Mutating a nanobody against a DUF3224 domain protein, round by round

The surface this binder covers is a sheet of strands with two characters. Much of it is oily, built from aromatic and other nonpolar side chains, but acidic residues sit in and around that greasy area. A binder here has to satisfy both. The target is a DUF3224 domain-containing protein, and the binder is a nanobody, a single antibody domain that reaches its target through three loops, CDR1, CDR2 and CDR3.

Target sequence: MVLTGAEFDEVGTITYAGRGSLKFTTVGVGHMGPSAVSGLNHGAVIWRITEGDGEFSGATGLITSNFTFSEQGDVVDNEYVRIYTP
Starting nanobody sequence: QVQLQESGGGLVQAGGSLRLSCAASGGTLILYAMAWFRQAPGKAREFAAGINRRGDYTDYEDSVKGRFTISRDNAKNTMYLQMNSLKPEDTAVYYCAAAFGPHPFAKFRPSAASYWGKGTQVTVSS

Co-folded model of the target and the binder:
Amino acid sequence: MVLTGAEFDEVGTITYAGRGSLKFTTVGVGHMGPSAVSGLNHGAVIWRITEGDGEFSGATGLITSNFTFSEQGDVVDNEYVRIYTP
Amino acid sequence: QVQLQESGGGLVQAGGSLRLSCAASGGTLILYAMAWFRQAPGKAREFAAGINRRGDYTDYEDSVKGRFTISRDNAKNTMYLQMNSLKPEDTAVYYCAAAFGPHPFAKFRPSAASYWGKGTQVTVSS
Repeated sequence: MVLTGAEFDEVGTITYAGRGSLKFTTVGVGHMGPSAVSGLNHGAVIWRITEGDGEFSGATGLITSNFTFSEQGDVVDNEYVRIYTP
Repeated sequence: QVQLQESGGGLVQAGGSLRLSCAASGGTLILYAMAWFRQAPGKAREFAAGINRRGDYTDYEDSVKGRFTISRDNAKNTMYLQMNSLKPEDTAVYYCAAAFGPHPFAKFRPSAASYWGKGTQVTVSS
């Protein structure tokens, strides 16, 4: 059994240069902790889109982030994104 | 345990400048976003400026955009807030805070912060 390490919460803005931006809040909490791969931690979080501008004006949707991080602070983030515009 | 200590507050005339510092001790904040929150008398504590863990992404409330600049020096475990063109409405206690933030985002809710400083008073007179 692998126990989860910690919970976290994020609020932010994702900017797509030249296209617009999306603001979001966290659905529930994010989770992260050690992985079975030595030297590598991992986690996941779901964000709800709360606002968009530019190409994303009126946008809604969810973003799921699956990520790893090392003790040196290297982050790899794989995101699944479903965006709905009016 | 990480401890955060603010410095650099004080009394300044409108149009003046101040530079706040937030030094962290007792641990590393390499995976932490950091932010300045401020609280005017009788008001809720509000986000003013934030910076992601690497220092390459920042976020500002509209009322301070263009006047305030947040930065961090991870080698010195210290965050800064340069405040220019200060207005009386900037008068508040300024708190530094740190929250776990693995993504390149610079804003977090007060409830997400793991560490808070004690605050430093900034008073802007006309």

Residues are numbered sequentially along each chain, not by an antibody scheme. On the target, the oily part includes Phe8, Met32, Trp47, Phe67 and Phe69, while Asp9, Glu10, Asp77 and Glu79 supply negative charge. In the starting design, most contacts come from the nanobody's CDR3, with Leu31 in CDR1 and Arg53 in CDR2 adding to them. Each round mutates the parent, the best design so far. The structures and the binding effects are all computed, and however plausible they look, none has been measured.

Round 1 asks what happens when two CDR3 residues change together, F100N and R109L. In the parent, the binder's Phe100 packs against Phe8, Met32 and Phe69 of the target, while Arg109 forms a salt bridge with Asp9 and rests on Val11.

Prediction: the pair is predicted to diminish binding, so the parent stays. The model finds no reliable placement for either new side chain. Asparagine is polar where the target is oily, and leucine cannot pair with Asp9, so both may contribute, but the round cannot separate them.

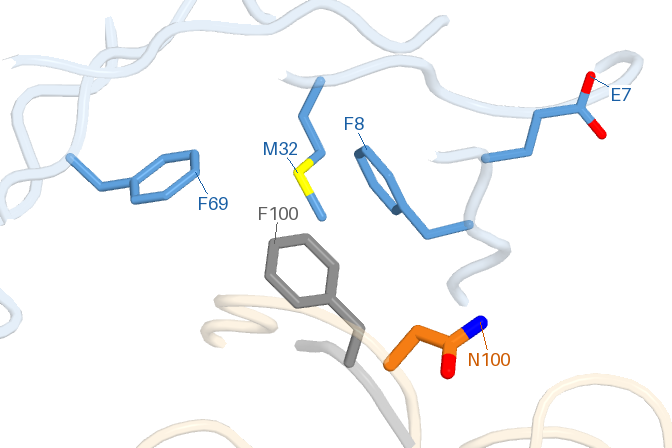
Close-up of F100N laid onto the earlier design's pose, with the old side chain in gray, the new one in orange and target residues Phe8, Met32 and Phe69 in blue. These views use one predicted model apiece and draw its polar contacts as dashes; the text goes by what most predictions agree on, which may be fewer bonds.

Round 2 turns to the binder's His103, also in CDR3. It hydrogen-bonds to target Glu10 and Ser65 and packs against Glu10, Trp47, Phe67 and Asp77. Can a small polar residue do the same job, as in H103T?

Prediction: H103T is predicted to diminish binding severely, and the parent is kept. No dependable pose emerges. Threonine is smaller and has no aromatic ring, so it probably cannot span the same mix of acidic and aromatic neighbors.

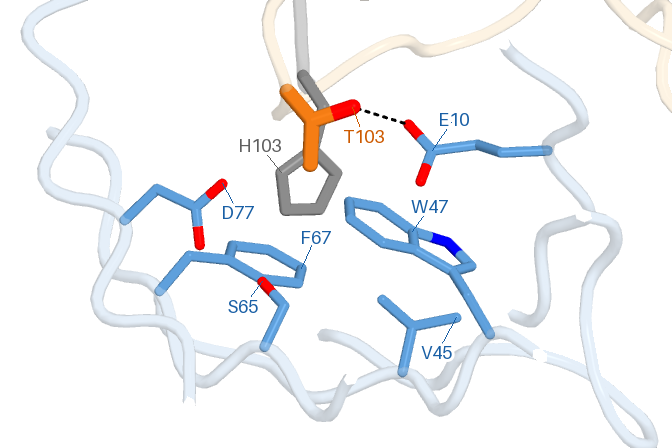
Close-up of H103T near target residues Glu10, Trp47, Ser65, Phe67 and Asp77.

Round 3 moves to CDR2, where the binder's Arg53 hydrogen-bonds to the backbone of target Gly73. What if that charged side chain becomes a large aromatic one, R53W?

Prediction: R53W is predicted to boost binding and becomes the new parent. The contacts only partly explain it: Trp53 just grazes Gly73, Leu31 gains Val75, and Arg109 loses Val11. Tryptophan's large nonpolar surface may help in a way the contact list does not capture.

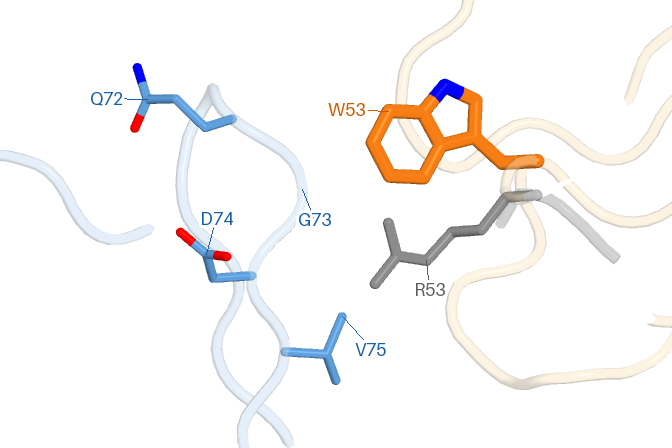
Close-up of R53W beside target residues Gln72, Gly73, Asp74 and Val75.

Round 4 adds a single hydroxyl group. The binder's Phe105, in CDR3, packs against Gly12, Ile14, Phe24 and Trp47 of the target. Does F105Y change anything?

Prediction: binding is expected to stay about the same, so the parent does not change. Tyr105 keeps Ile14, Phe24 and Trp47 and gains a hydrogen bond to Glu79. Elsewhere, Leu31 loses Gly73 and Val75, which may offset that gain.

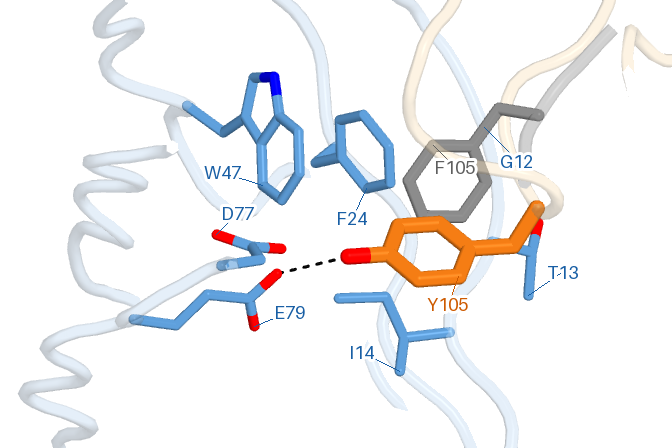
Close-up of F105Y with target residues Ile14, Phe24, Trp47 and Glu79.

Round 5 asks whether a bigger nonpolar residue suits CDR1. The mutation is L31F, and the binder's Leu31 packs on target Phe69, Gly73 and Val75.

Prediction: L31F is predicted to diminish binding, leaving the parent in place. Phe31 touches the same three residues, so its own contacts do not explain the loss. Farther away, Phe100 gives up Phe67 and His103 gives up a hydrogen bond to Asp77; the extra bulk may disturb the fit around it.

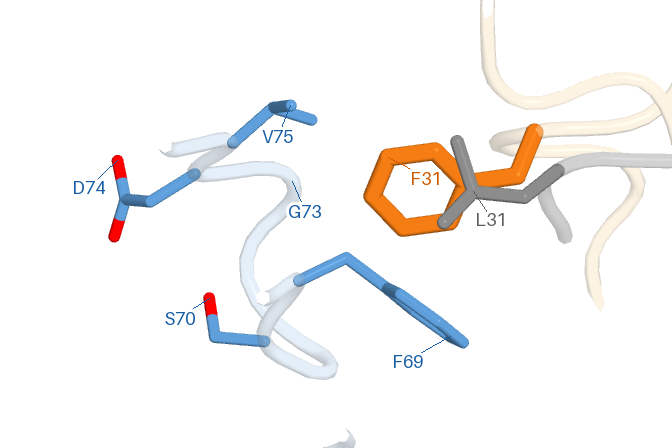
Close-up of L31F with target residues Phe69, Gly73 and Val75.

Round 6 pairs Y57K in CDR2 with H103Y in CDR3. The binder's Tyr57 hydrogen-bonds to the backbone of target Thr13. His103 hydrogen-bonds to Glu10, Ser65 and Asp77, makes a further bond to Glu10 through its own backbone, and packs on Glu10, Trp47 and Phe67. Can both be replaced at once?

Prediction: together they are predicted to diminish binding by a wide margin, and the parent stands. Neither new residue gets a trustworthy position. Tyrosine is bulkier than histidine and may not fit among the same partners, though the lysine could equally be responsible.

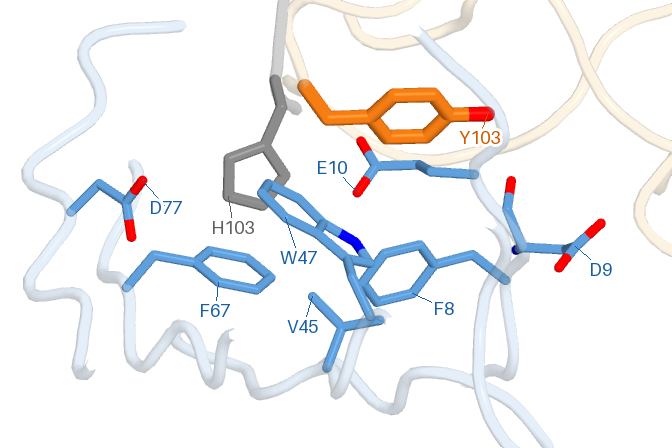
Close-up of H103Y laid onto the earlier design's pose, with target residues Glu10, Trp47, Phe67 and Asp77.

Round 7 changes two neighbors in CDR3, F100L and G101S. The binder's Phe100 packs on target Phe8, Met32, Phe67 and Phe69, while Gly101 makes only slight contact with Glu10. What does a smaller nonpolar residue beside a small polar one do?

Prediction: the pair is predicted to boost binding, and the design carrying both is the parent from here on. Leu100 keeps Phe8 and Met32 but loses the other two. Ser101 now hydrogen-bonds to Glu10, a polar contact that glycine's missing side chain could not offer. That bond is a likely contributor, but the two changes were never tested apart.

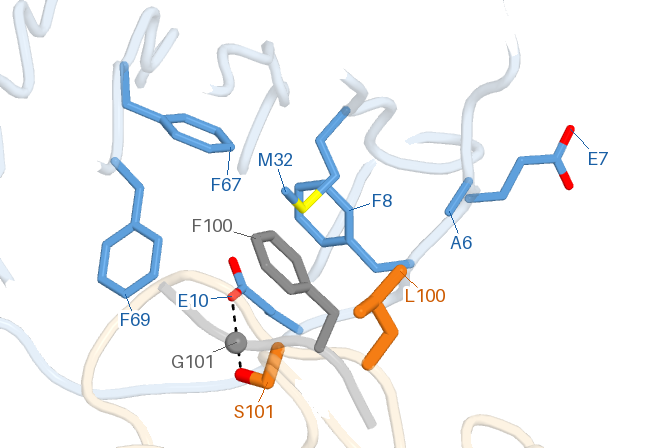
Close-up of F100L and G101S with target residues Phe8, Glu10, Met32, Phe67 and Phe69.

Round 8 returns to CDR1 with L31R. The binder's Leu31 now packs on Met32 and Phe69 of the target. How does a long, positively charged side chain fare there?

Prediction: little or no change in binding is expected, and the parent carries on. Arg31 still lies against Phe69 but loses Met32. Its charge finds no listed partner, which may be why it brings no gain.

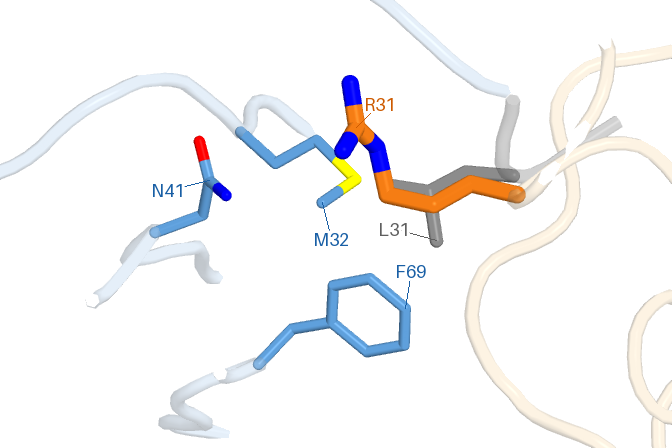
Close-up of L31R with target residues Met32, Asn41 and Phe69.

Round 9 tests charge in the middle of CDR3. The binder's Pro102 packs on Phe8, Glu10, Met32 and Phe67 of the target. What does P102D do?

Prediction: P102D is predicted to diminish binding drastically, so the parent remains. The model offers no convincing pose. Aspartate places a negative charge among oily residues and next to the equally negative Glu10, a likely source of trouble.

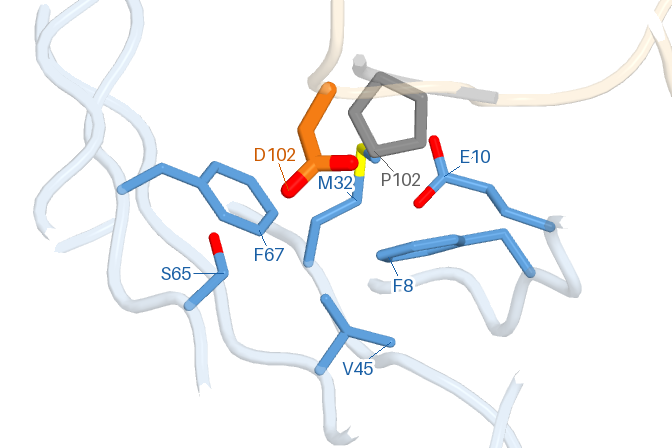
Close-up of P102D with target residues Phe8, Glu10, Met32 and Phe67.

Round 10 isolates the far end of CDR3 with R109Y. The binder's Arg109 holds its salt bridge with target Asp9 and packs on Val11. Is an aromatic residue a fair exchange?

Prediction: R109Y is predicted to diminish binding, and the parent is retained. Tyr109 still packs on Val11, but the salt bridge is gone. Tyrosine is neutral and cannot replace that charge pairing, which probably accounts for the loss.

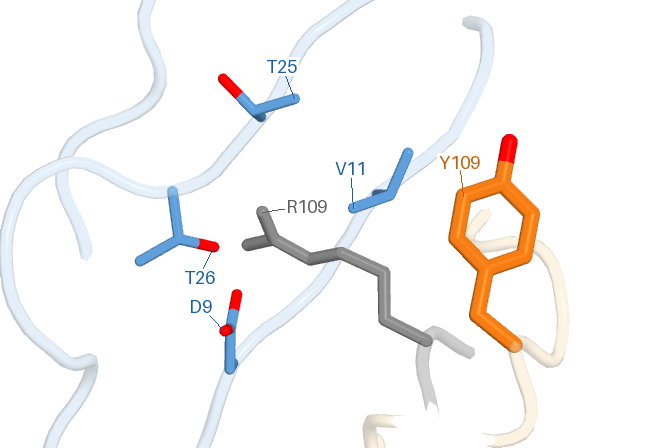
Close-up of R109Y with target residues Asp9 and Val11.

Round 11 combines H103E and F105W in CDR3. The binder's His103 bonds to Glu10 and Ser65 and packs on Glu10, Trp47 and Phe67; Phe105 packs on Glu10, Phe24 and Trp47. Do an acid and a larger aromatic work here?

Prediction: this pair is predicted to diminish binding heavily, and the parent is unchanged. Glu103 keeps hydrogen bonds to Glu10 and Ser65 but sits close to Glu10, Asp77 and Glu79, all negative like itself. Trp105 packs on Ile14 and Phe24 and loses Trp47. Charge repulsion is a probable cause, although the tryptophan's share is unknown.

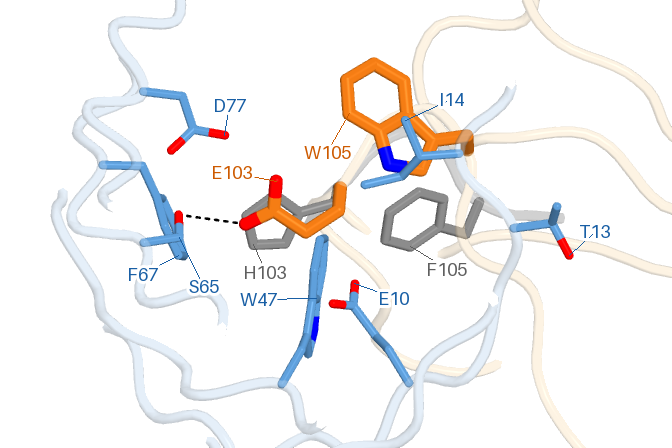
Close-up of H103E and F105W with target residues Glu10, Ile14, Trp47, Ser65 and Asp77.

Round 12 makes another CDR3 pair, L100D and F105L. The binder's Leu100 packs on target Phe8 and Met32, and Phe105 on Glu10, Phe24 and Trp47. How do these positions tolerate an acid and a smaller nonpolar residue?

Prediction: a large drop in binding is predicted, with no change of parent. Neither side chain is placed with any certainty. Aspartate's charge is a poor match for Phe8 and Met32, but the leucine may matter too.

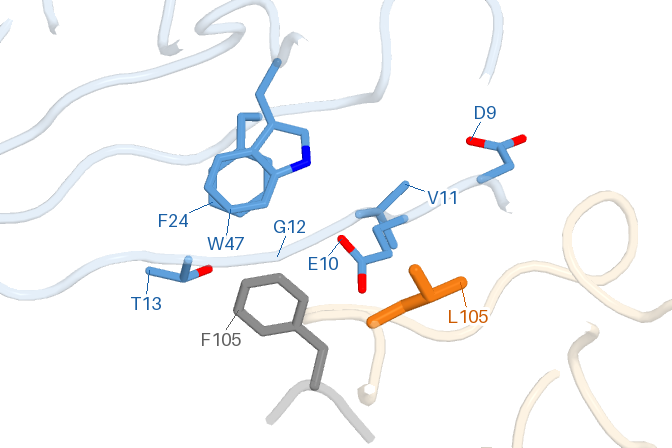
Close-up of F105L laid onto the earlier design's pose, with target residues Glu10, Phe24 and Trp47.

Round 13 looks at a residue that does little in the parent: the binder's Lys107, in CDR3, only brushes target Val11. Does K107T matter?

Prediction: K107T is predicted to boost binding and gives the next parent. Thr107 forms a backbone-to-backbone hydrogen bond with Val11, Phe105 forms another with Thr13, and Ala106 now packs on Glu10. Threonine's smaller size may let the loop settle closer to the target.

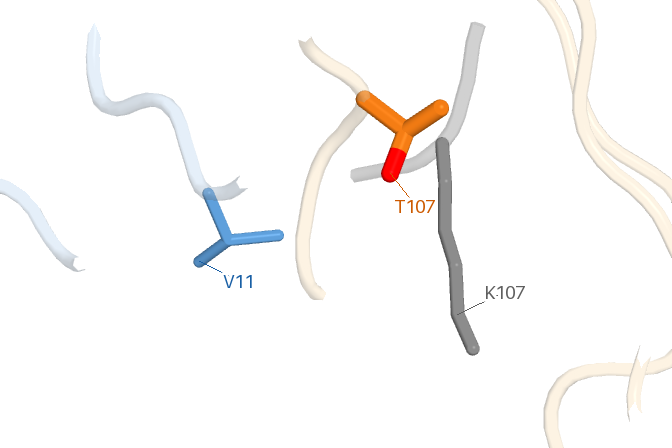
Close-up of K107T with target residue Val11.

Round 14 pairs N52S in CDR2 with L100F in CDR3. The binder's Asn52 has no lasting contact with the target, while Leu100 packs on Phe8 and Met32. What do the two do together?

Prediction: they are predicted to boost binding, and both enter the parent. Ser52 also lacks a steady contact, so its role is unclear. Phe100 reaches Phe8, Met32, Phe67 and Phe69, and its larger aromatic surface is a plausible source of the gain, though not an isolated one.

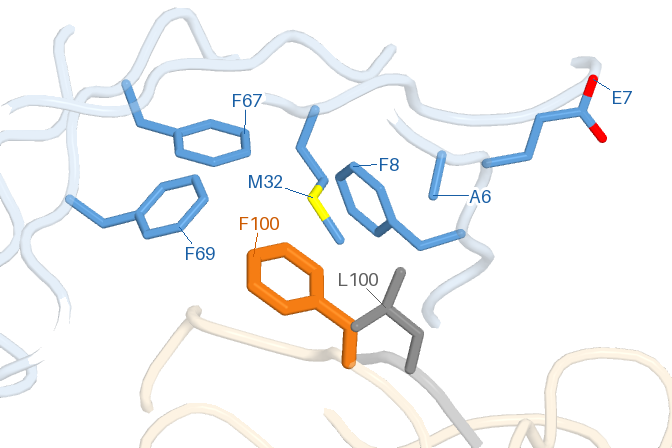
Close-up of L100F with target residues Phe8, Met32, Phe67 and Phe69.

Round 15 tries L31S in CDR1 with S101H in CDR3. The binder's Leu31 packs on target Phe69 and Gly73; Ser101 hydrogen-bonds to Glu10 and packs on it. Can these two trade roles, small polar for nonpolar and ring for small polar?

Prediction: the pair is predicted to diminish binding sharply, and the parent holds. Ser31 keeps only Phe69, and His101 has just a faint contact with Glu10. Serine offers less nonpolar surface than leucine, and the lost bond to Glu10 may add to the damage.

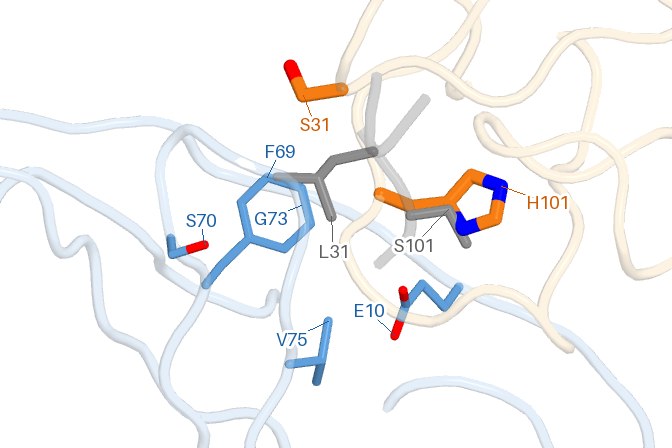
Close-up of L31S and S101H with target residues Glu10, Phe69 and Gly73.

Round 16 changes two adjacent CDR3 residues, F105L and A106P. The binder's Phe105 packs on target Ile14, Phe24 and Trp47 and shares a backbone-to-backbone hydrogen bond with Thr13; Ala106 packs on Glu10. What survives the swap?

Prediction: binding is predicted to diminish greatly, and the parent stays as it was. Leu105 keeps only Phe24, and Pro106 scarcely meets Val11. Leucine is smaller and not aromatic, which fits the lost packing, but proline's part cannot be separated.

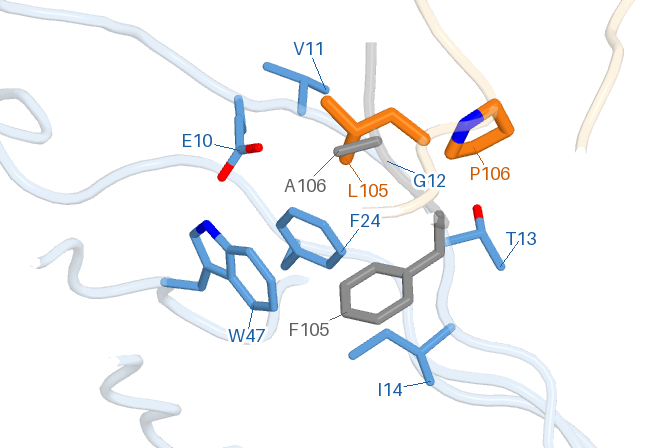
Close-up of F105L and A106P with target residues Glu10, Val11, Thr13, Ile14, Phe24 and Trp47.

The best design overall is therefore the parent left by round 14. It differs from the start by N52S, R53W, G101S and K107T, with position 100 back to its original phenylalanine, and its predicted binding is far stronger than the starting design's.

Final nanobody sequence: QVQLQESGGGLVQAGGSLRLSCAASGGTLILYAMAWFRQAPGKAREFAAGISWRGDYTDYEDSVKGRFTISRDNAKNTMYLQMNSLKPEDTAVYYCAAAFSPHPFATFRPSAASYWGKGTQVTVSS

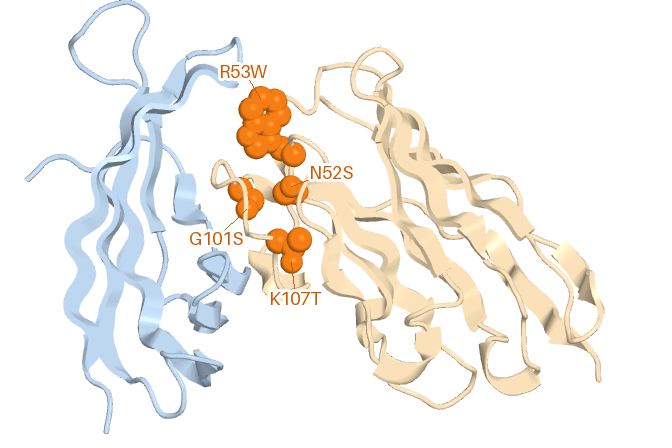
The whole final complex, with the target in pale blue, the binder in pale orange and the side chains that differ from the start shown as orange spheres.

What does this target want from a binder? The predictions favor a CDR3 that mixes aromatic, polar and positive residues. Position 103 wants histidine: threonine alone is predicted to be far worse, and tyrosine and glutamate also fail, though each came with a second mutation. Position 105 wants an aromatic residue that fits, with phenylalanine and tyrosine about equal; leucine did badly twice and tryptophan once, always in company. Position 102 favors proline over aspartate, and position 109 favors arginine, whose charge answers Asp9.

Position 100 seems to want a nonpolar side chain, phenylalanine or leucine, although it was only ever tested in pairs. Serine at 101 looks useful for reaching Glu10, with the same caveat. At 107, threonine is favored over lysine. Outside CDR3, tryptophan at 53 is favored over arginine, and leucine at 31 does at least as well as anything tried. Tyr57 bonds to Thr13 in the final model, but its value was never tested alone.

Above all, the predictions advise against acidic side chains facing Glu10, Asp77 and Glu79 or the oily patch around Phe8 and Met32, and against giving up the central aromatic packing or the positive charge beside Asp9.